Student: This site sets a greasy helical surface beside a charged loop. How does one binder cover the hydrocarbon while also giving those charges partners to replace the water they lose? The target is the UPF0102 protein FPK30_06500 from Bifidobacterium, possibly just one domain, and the binder is a nanobody, numbered sequentially along its chain.

Target: MELADVERQIRAKGVSSRELGRLGEDYACQWLRQRNWRILSRNWRSRFGELDIIALDPEATLVFVEVKTRRTGRFGSPEQAVGPRKQTHLRRAAVQWLISHDRDPSTRHRGTRFDVISLSVKSDPGRSMHSEGSHPPASCPASAEAVRGSNRSGRGGWNPGSVFLRHTREAF

Starting binder: EVKLVESGGGLVQPGGSLRLSCAASGSLDNFSMVGWYRQTPGKQRDLVADISRRGSTIYGDSVKGRFTISRDNTKNTVYLQMNSLKPEDTAVYYCYGRGFFGAEYWGQGTQVTVSS

Modelled complex:
């Protein structure tokens, strides 16, 4: 599914919060594929919780990606970090994934990393916030990469239902 | 801090056997892999054998069929049974552990000498 197709579905009328979460993960996966990441697993369950996306980046780093999606009236609003308890659960789940894929050649990697992808979707086409001069993130790690959805104009105009994506590398 | 301590090295005749042991100061369950490397002077450390958390083993080509790696999680100890030893097996043998997220741990090494 192309990135533009996922963005159209995100903007469709009547999308529930649950469906928005699913579409946000689809968007993140497609966004990563466009950057030459290889998706290995999605929504992998363990007794410690679920890993949203498990992927190899272009340098063969194995990356566990947590995806957060929310509707907001503002892009650039502070995003909540992954709390210490959830960080512990995600690390334990990652260990279980690594045990389960022990010696699997398709998962060969040179290192591991935990990333966060945050997606902000405007909640109402007629009530979008002005987007000129993006708000600085309240707590942006040095490795963070902020990318607006498929609209790459670089000017301050927002499309109704636009998706703002922020990729925080090595979030924890 | 995890420490790895080797024992069991020594002098042995060609065709003989030795059993190396590596005691870990912590749980072996914290390693994705544990095993053995060996080094001769002036060369890089070569993989001898390793064993994963699930018990999957890999052996260096020159030791397949002669060496057996095993682990005992209740004693937090890794073993290398070395049979049919040859002079070319003479080296310092290092215990090695790799964590799930990239940490690496090395023992101090134990000398194995195969000589008549």
């Amino acid at each position: 599914m192309e990135l533009a197709d996922v963005e159209r579905q995100i903007r469709a009328k009547g999308v529930s919060s649950r469906e928005l979460g699913r579409l946000g993960e689809d968007y993140a996966c497609q966004w990563l594929r466009q950057r030459n990441w290889r998706i290995l697993s999605r929504n992998w369950r363990s007794r410690f919780g679920e890993l949203d996306i498990i992927a190899l980046d272009p340098e063969a780093t194995l990356v566990f990606v947590e995806v957060k999606t929310r509707r907001t009236g503002r892009f650039g609003s502070p995003e909540q970090a992954v709390g210490p308890r959830k960080q512990t659960h995600l690390r334990r789940a990652a260990v279980q994934w690594l045990i389960s894929h022990d010696r699997d050649p398709s998962t060969r990697h040179r290192g591991t990393r935990f990333d966060v992808i945050s997606l902000s979707v405007k909640s109402d086409p007629g009530r979008s916030m002005h987007s000129e001069g993006s708000h600085p993130p309240a707590s942006c790690p040095a490795s963070a990469e902020a990318v607006r959805g498929s609209n790459r104009s670089g000017r301050g105009g927002w499309n109704p239902g636009s998706v703002f994506l922020r990729h925080t590398r090595e979030a924890f | 801090e995890v420490k790895l301590v080797e024992s069991g090295g020594g002098l042995v005749q060609p065709g003989g056997s030795l059993r190396l042991s590596c005691a870990a100061s912590g749980s072996l369950d914290n390693f994705s892999m544990v095993g053995w490397y060996r080094q001769t002077p002036g060369k890089q450390r070569d993989l001898v054998a390793d064993i994963s958390r699930r018990g999957s083993t890999i052996y260096g080509d020159s030791v397949k069929g002669r060496f057996t790696i095993s682990r005992d999680n209740t004693k937090n100890t890794v073993y290398l049974q070395m049979n049919s030893l040859k002079p070319e097996d003479t080296a310092v043998y290092y215990c090695y552990g790799r964590g799930f997220f990239g940490a690496e741990y090395w023992g101090q090494g134990t000398q194995v000498t195969v000589s008549s």

Tutor: The complexes are models, so every structure and outcome here is computed rather than measured. Initially, the binder's CDR3 lays Phe100 and Phe101 against the helical surface around target Val95 and Leu98. Its CDR2 reaches target Ile99 and Ser100 and the loop residues Asp102 and Arg103. Each design is compared with the parent, the best so far.

Student: How does Val34Ile/Ser52Thr/Glu104Gln affect the favourability of binding?

Tutor: It is predicted to go up. In CDR2, Thr52 keeps serine's hydrogen bond to target Asp102 and adds packing against Asp102 and Arg103, plausibly through its extra methyl. Binder positions 34 and 104 make no lasting contact before or after, though they could contribute indirectly. All three substitutions enter the parent.

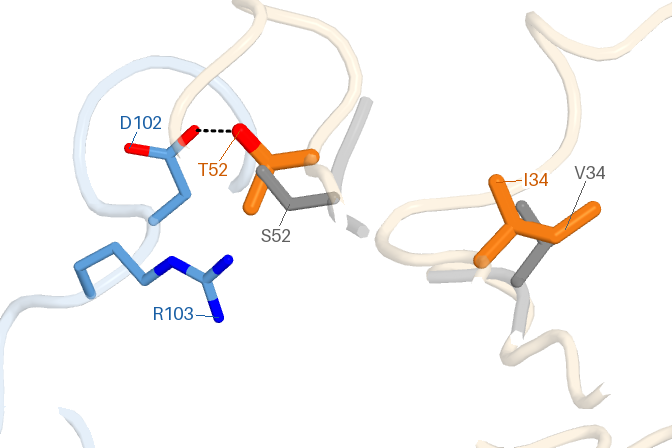
Ser52Thr and Val34Ile are shown with target Asp102 and Arg103, with old side chains gray, new ones orange and target residues blue. Here and below, any dashes link polar atoms that lie close in one sampled model; the text counts only contacts that most of the models share.

Student: What does Thr52Val/Ile58Thr/Phe100Glu/Phe101Pro do to binding strength?

Tutor: Predicted strength falls sharply, and no reliable pose emerges. Valine lacks the hydroxyl that bonds to target Asp102, and threonine offers target Arg103 less packing surface than isoleucine. Glutamate and proline also seem poor replacements for two rings covering a greasy patch. The parent stays.

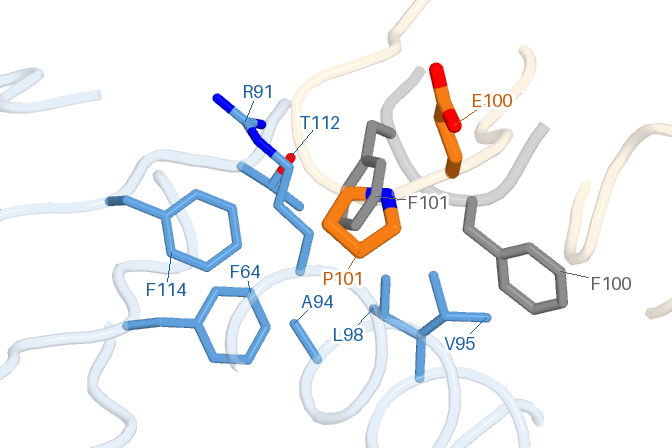
Phe101Pro and Phe100Glu appear with target Arg91, Val95, Leu98 and Phe114.

Student: Could Asp50Glu/Thr52Pro/Phe101Leu give a tighter hold?

Tutor: No, the modelled hold is much looser, and the pose shifts. Leu101 still reaches the hydrophobic patch, but Glu50 loses aspartate's salt bridge to target Arg103, and Pro52 loses threonine's contacts. Binder Arg53 gains a salt bridge to target Asp102, while binder Arg54 abandons the backbone of target Ile99 and Ser100 and approaches the like-charged Arg103. Keeping an acid at 50 is apparently not enough.

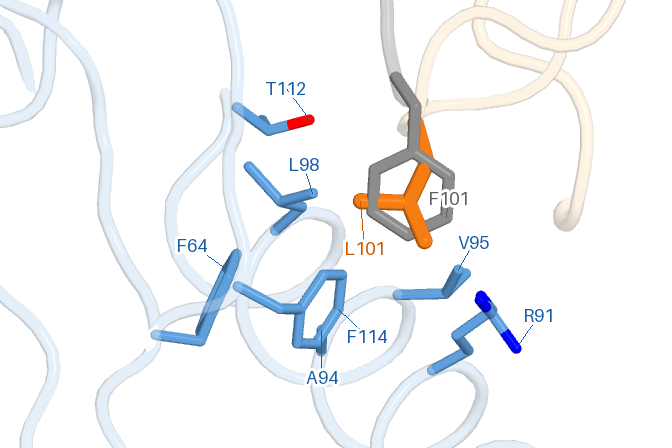
Phe101Leu appears with target Arg91, Val95, Leu98, Thr112 and Phe114.

Student: How does Asp50His/Arg98Lys stack up against the parent?

Tutor: Far behind in predicted binding, with no trustworthy placement. Binder Arg98, in CDR3, has no steady target contact, so the likelier cause is that mostly neutral histidine cannot replace the charge pairing with target Arg103.

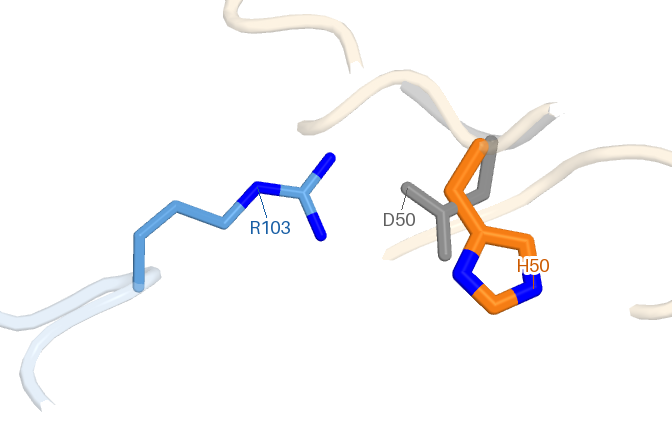
Asp50His is overlaid on the parent's pose beside target Arg103.

Student: How is binding affected by Arg54Asp/Ser56Glu/Phe100Leu?

Tutor: It becomes far less favourable in the model, and the pose is uncertain. The parent's Arg54 hydrogen-bonds to the backbone of target Ile99 and Ser100 and pairs with Asp102, which aspartate would probably repel. The binder also gives up Ser56's hydroxyl beside target Arg103, and Phe100's ring.

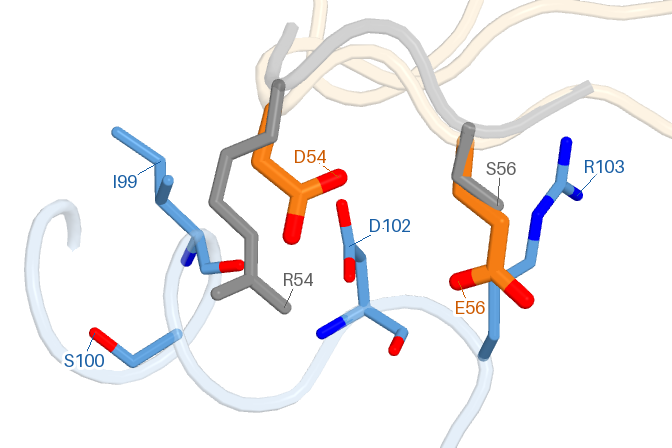
Ser56Glu and Arg54Asp are overlaid on the parent's pose near target Ile99, Ser100, Asp102 and Arg103.

Student: What is the impact of Ile51Val/Arg53Leu/Arg54Ile/Ser56Leu?

Tutor: A large predicted loss, without a dependable pose. Binder Ile51 only grazes target Arg103, and leucine might mimic Arg53's packing on target Ile99. But hydrocarbon side chains at 54 and 56 cannot hydrogen-bond, which may leave polar target groups unpartnered.

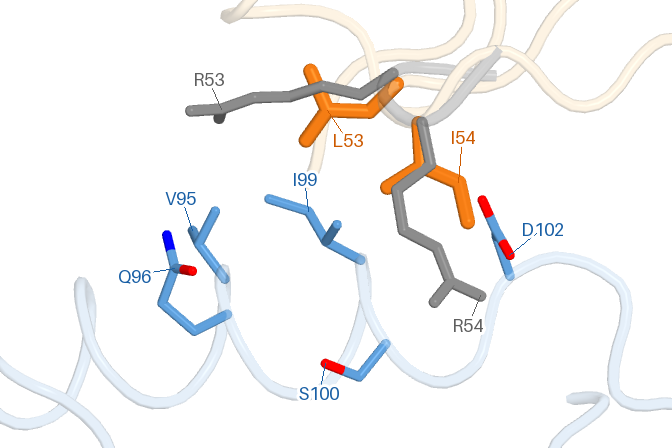
Arg54Ile and Arg53Leu are overlaid on the parent's pose near target Ile99, Ser100 and Asp102.

Student: Could Arg54Lys/Phe100Leu tighten the grip?

Tutor: No, the expected grip is far weaker, and the placement unresolved. Lysine keeps the charge but lacks arginine's broad array of hydrogen-bond donors. Leucine stays greasy but offers less surface to target Val95, Leu98 and Ile99. Either could be responsible.

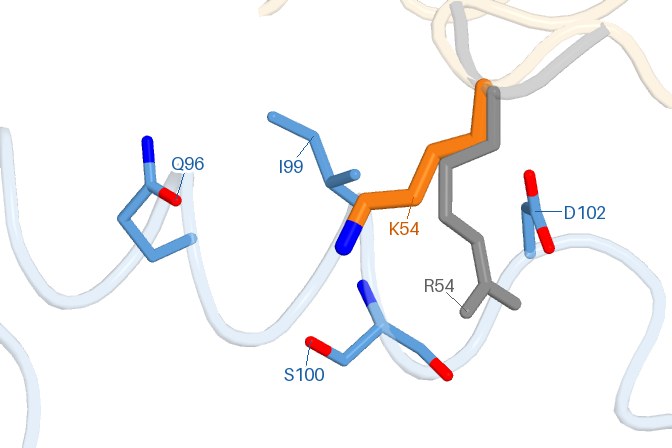
Arg54Lys is overlaid on the parent's pose near target Ile99, Ser100 and Asp102.

Student: Where does Thr52Asn/Arg53Ser stand against the parent?

Tutor: Far behind, by prediction, with no convincing pose. Asparagine may not reproduce threonine's combined bonding and packing at target Asp102, and serine has little hydrocarbon to offer target Ile99.

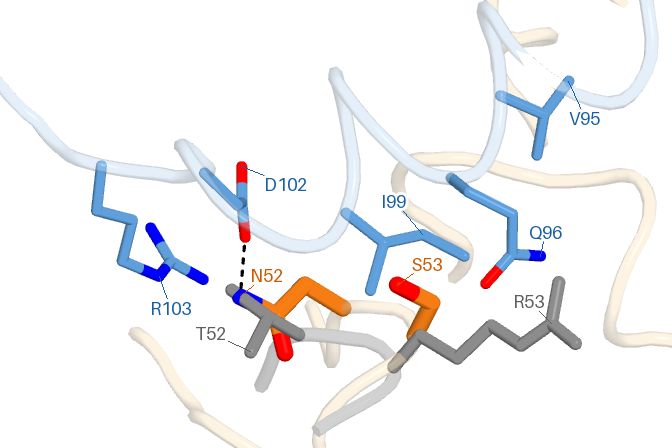
Thr52Asn and Arg53Ser appear with target Ile99, Asp102 and Arg103.

Student: Does Arg54Tyr/Ser56Asp/Phe100Leu change how favourable binding is?

Tutor: Computed favourability drops steeply, leaving the pose in doubt. An acid near target Arg103 looks complementary, but tyrosine cannot form Arg54's salt bridge to target Asp102. Phe100Leu again accompanies a change at 54, so its own effect is unknown.

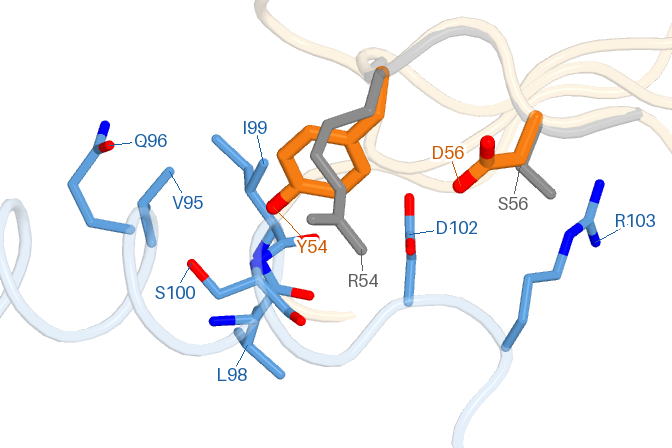
Arg54Tyr and Ser56Asp are overlaid on the parent's pose near target Ile99, Ser100, Asp102 and Arg103.

Student: How does binding strength respond to Asp50Leu/Thr57His/Ile58Met/Phe101Val?

Tutor: It is predicted to decrease greatly, and no pose is credible. The parent's Thr57 brushes target Arg103 and its Ile58 packs there. The more obvious costs are removing that arginine's acidic partner and shrinking the ring that spans target Ala94, Val95, Leu98, Thr112 and Phe114.

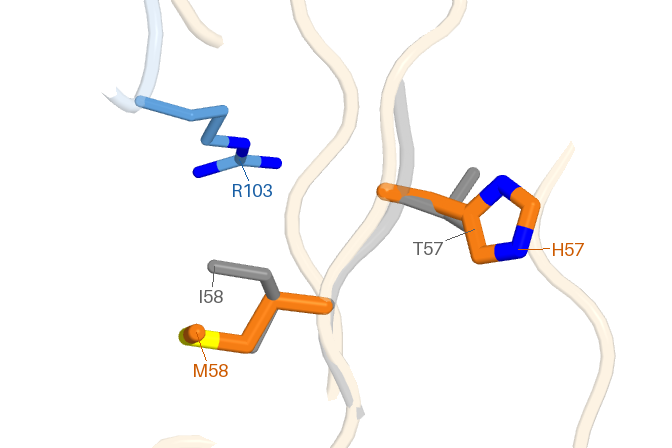
Ile58Met and Thr57His are overlaid on the parent's pose beside target Arg103.

Student: Could Arg98His/Phe100Ile/Phe101Leu hold the target more tightly?

Tutor: No, far more loosely in the model, with no settled pose. These substitutions leave CDR2 intact and both CDR3 contact residues hydrophobic, suggesting that the patch needs aromatic size or shape. An indirect effect from binder position 98 remains possible.

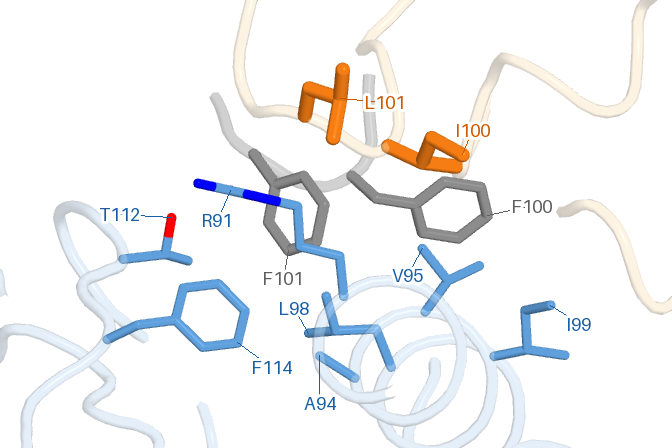
Phe101Leu and Phe100Ile are overlaid on the parent's pose near target Val95, Leu98, Ile99 and Phe114.

Student: How does Asp50Glu/Thr52Ser/Arg53Asn/Phe101Val compare?

Tutor: It trails far behind in predicted binding and lacks a reliable pose. Serine at 52 bonds to target Asp102 in the starting binder, so suspicion falls more on the longer acid facing target Arg103 and the reduced hydrocarbon at binder positions 53 and 101.

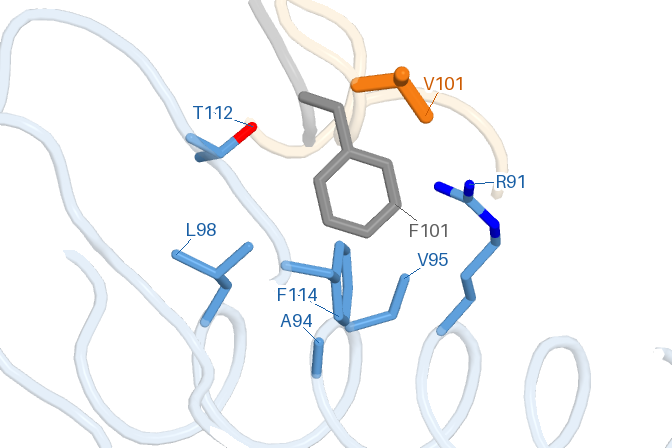
Phe101Val is overlaid on the parent's pose near target Ala94, Val95, Leu98 and Phe114.

Student: What happens to favourability with Asp50Tyr/Thr57Asn/Arg98Leu/Phe101Gln?

Tutor: The prediction goes down heavily, and the binder cannot be placed with confidence. Tyrosine offers target Arg103 no negative charge, and glutamine brings a polar amide to the greasy patch. Binder positions 57 and 98 have little or no contact to lose.

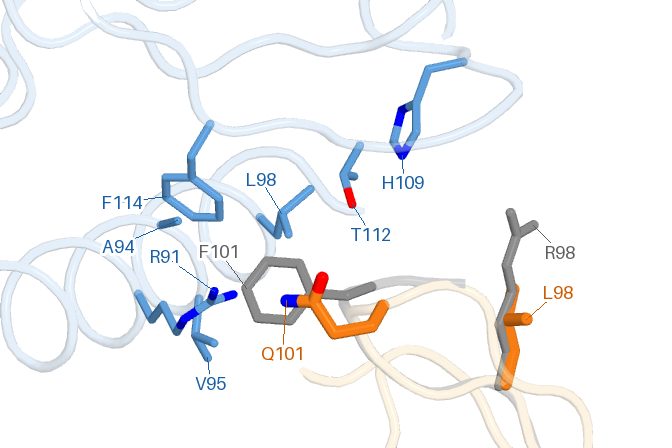
Phe101Gln and Arg98Leu are overlaid on the parent's pose near target Val95, Leu98, His109 and Phe114.

Student: What effect does Arg53Tyr/Phe100Trp/Phe101Ile have on strength?

Tutor: Modelled strength decreases greatly, with the pose undetermined. The parent's residues 53 and 100 both touch target Ile99, so two bulky replacements may crowd it, while isoleucine may underfill Phe101's place.

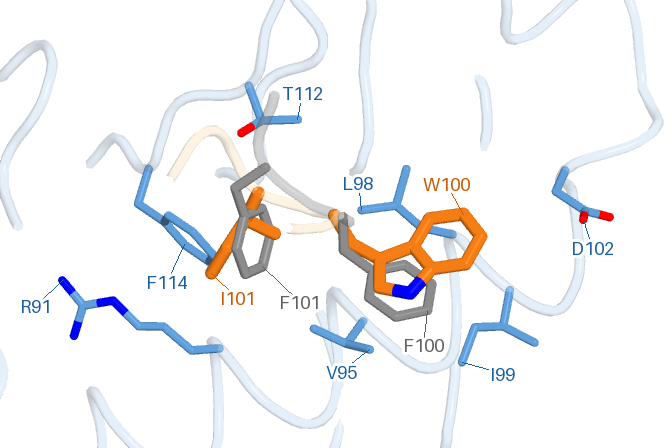
Phe101Ile and Phe100Trp appear with target Val95, Leu98, Ile99 and Phe114.

Student: Could Arg54Asn/Phe101Ser strengthen the hold?

Tutor: No, a much looser hold is expected, with no clear pose. Asparagine is short and uncharged for Arg54's job at target Ile99, Ser100 and Asp102, and serine covers little of the hydrophobic patch. Both halves of the interface probably suffer.

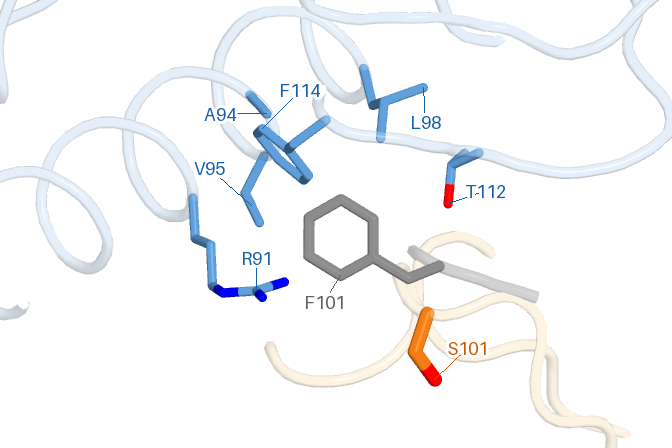
Phe101Ser is overlaid on the parent's pose near target Ala94, Val95, Leu98 and Phe114.

Student: How does Asn30Ile/Ser32Tyr/Arg53Pro/Gly55Arg stack up?

Tutor: Ahead of the parent in predicted binding. In CDR1, Tyr32 packs against target Leu98 and His109, where serine makes no steady contact, although binder Phe101 loses touch with Leu98. Pro53 preserves the packing on target Ile99, so arginine's charge seems dispensable there. Positions 30 and 55 stay off the target. The added ring is a plausible cause, but all four substitutions arrive together and are carried forward.

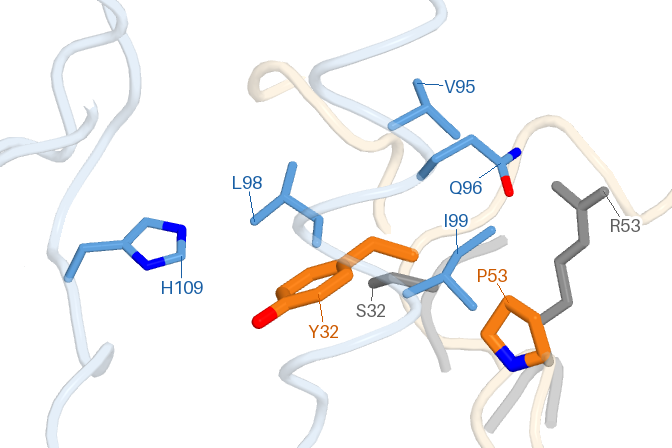
Arg53Pro and Ser32Tyr appear with target Leu98, Ile99 and His109.

Student: How does Met33Tyr/Ile58Lys affect the favourability of binding?

Tutor: It goes up in the prediction, and both substitutions are kept. In CDR1, Tyr33 loses methionine's faint contact with target Arg103, and Lys58 only skims that arginine where isoleucine packs against it. These contacts do not explain the gain.

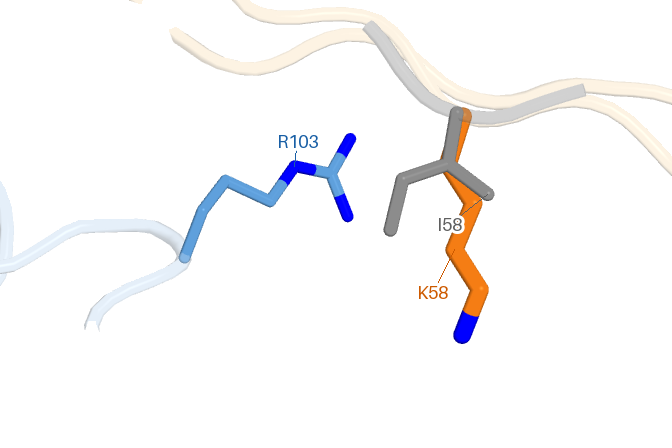
Ile58Lys appears beside target Arg103.

Student: Which design is best overall?

Tutor: That last one, predicted to bind far better than the start, with a confidently modelled interface.

Final binder: EVKLVESGGGLVQPGGSLRLSCAASGSLDIFYYIGWYRQTPGKQRDLVADITPRRSTKYGDSVKGRFTISRDNTKNTVYLQMNSLKPEDTAVYYCYGRGFFGAQYWGQGTQVTVSS

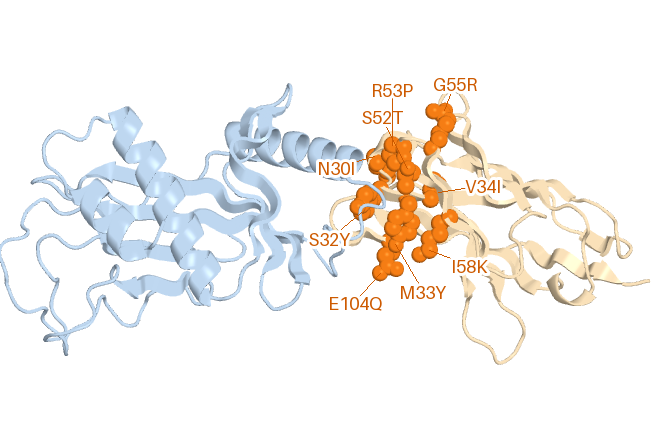
The whole final complex shows the target in pale blue and the binder in pale orange, with side chains that differ from the start as orange spheres.

Student: So what does this target want from a binder?

Tutor: The predictions favor aromatic cover for the greasy patch. Binder Phe100 lies on target Val95, Leu98 and Ile99, and Phe101 on Arg91, Ala94, Val95, Thr112 and Phe114. Binder Tyr32 adds packing on target Leu98, and Pro53 supplies hydrocarbon against target Ile99.

On the polar side, they favor a short acid at binder position 50 for target Arg103, threonine at 52 for target Asp102, and arginine at 54 for Asp102 and the backbone of Ile99 and Ser100. Binder Ser56 bonds to target Arg103 through its backbone.

They disfavor shrinking the phenylalanines or making them polar, replacing Asp50 or Arg54 even with the same charge, and making CDR2's hydrogen-bonding positions greasy. Since substitutions always come in groups, these preferences are inferences from combinations.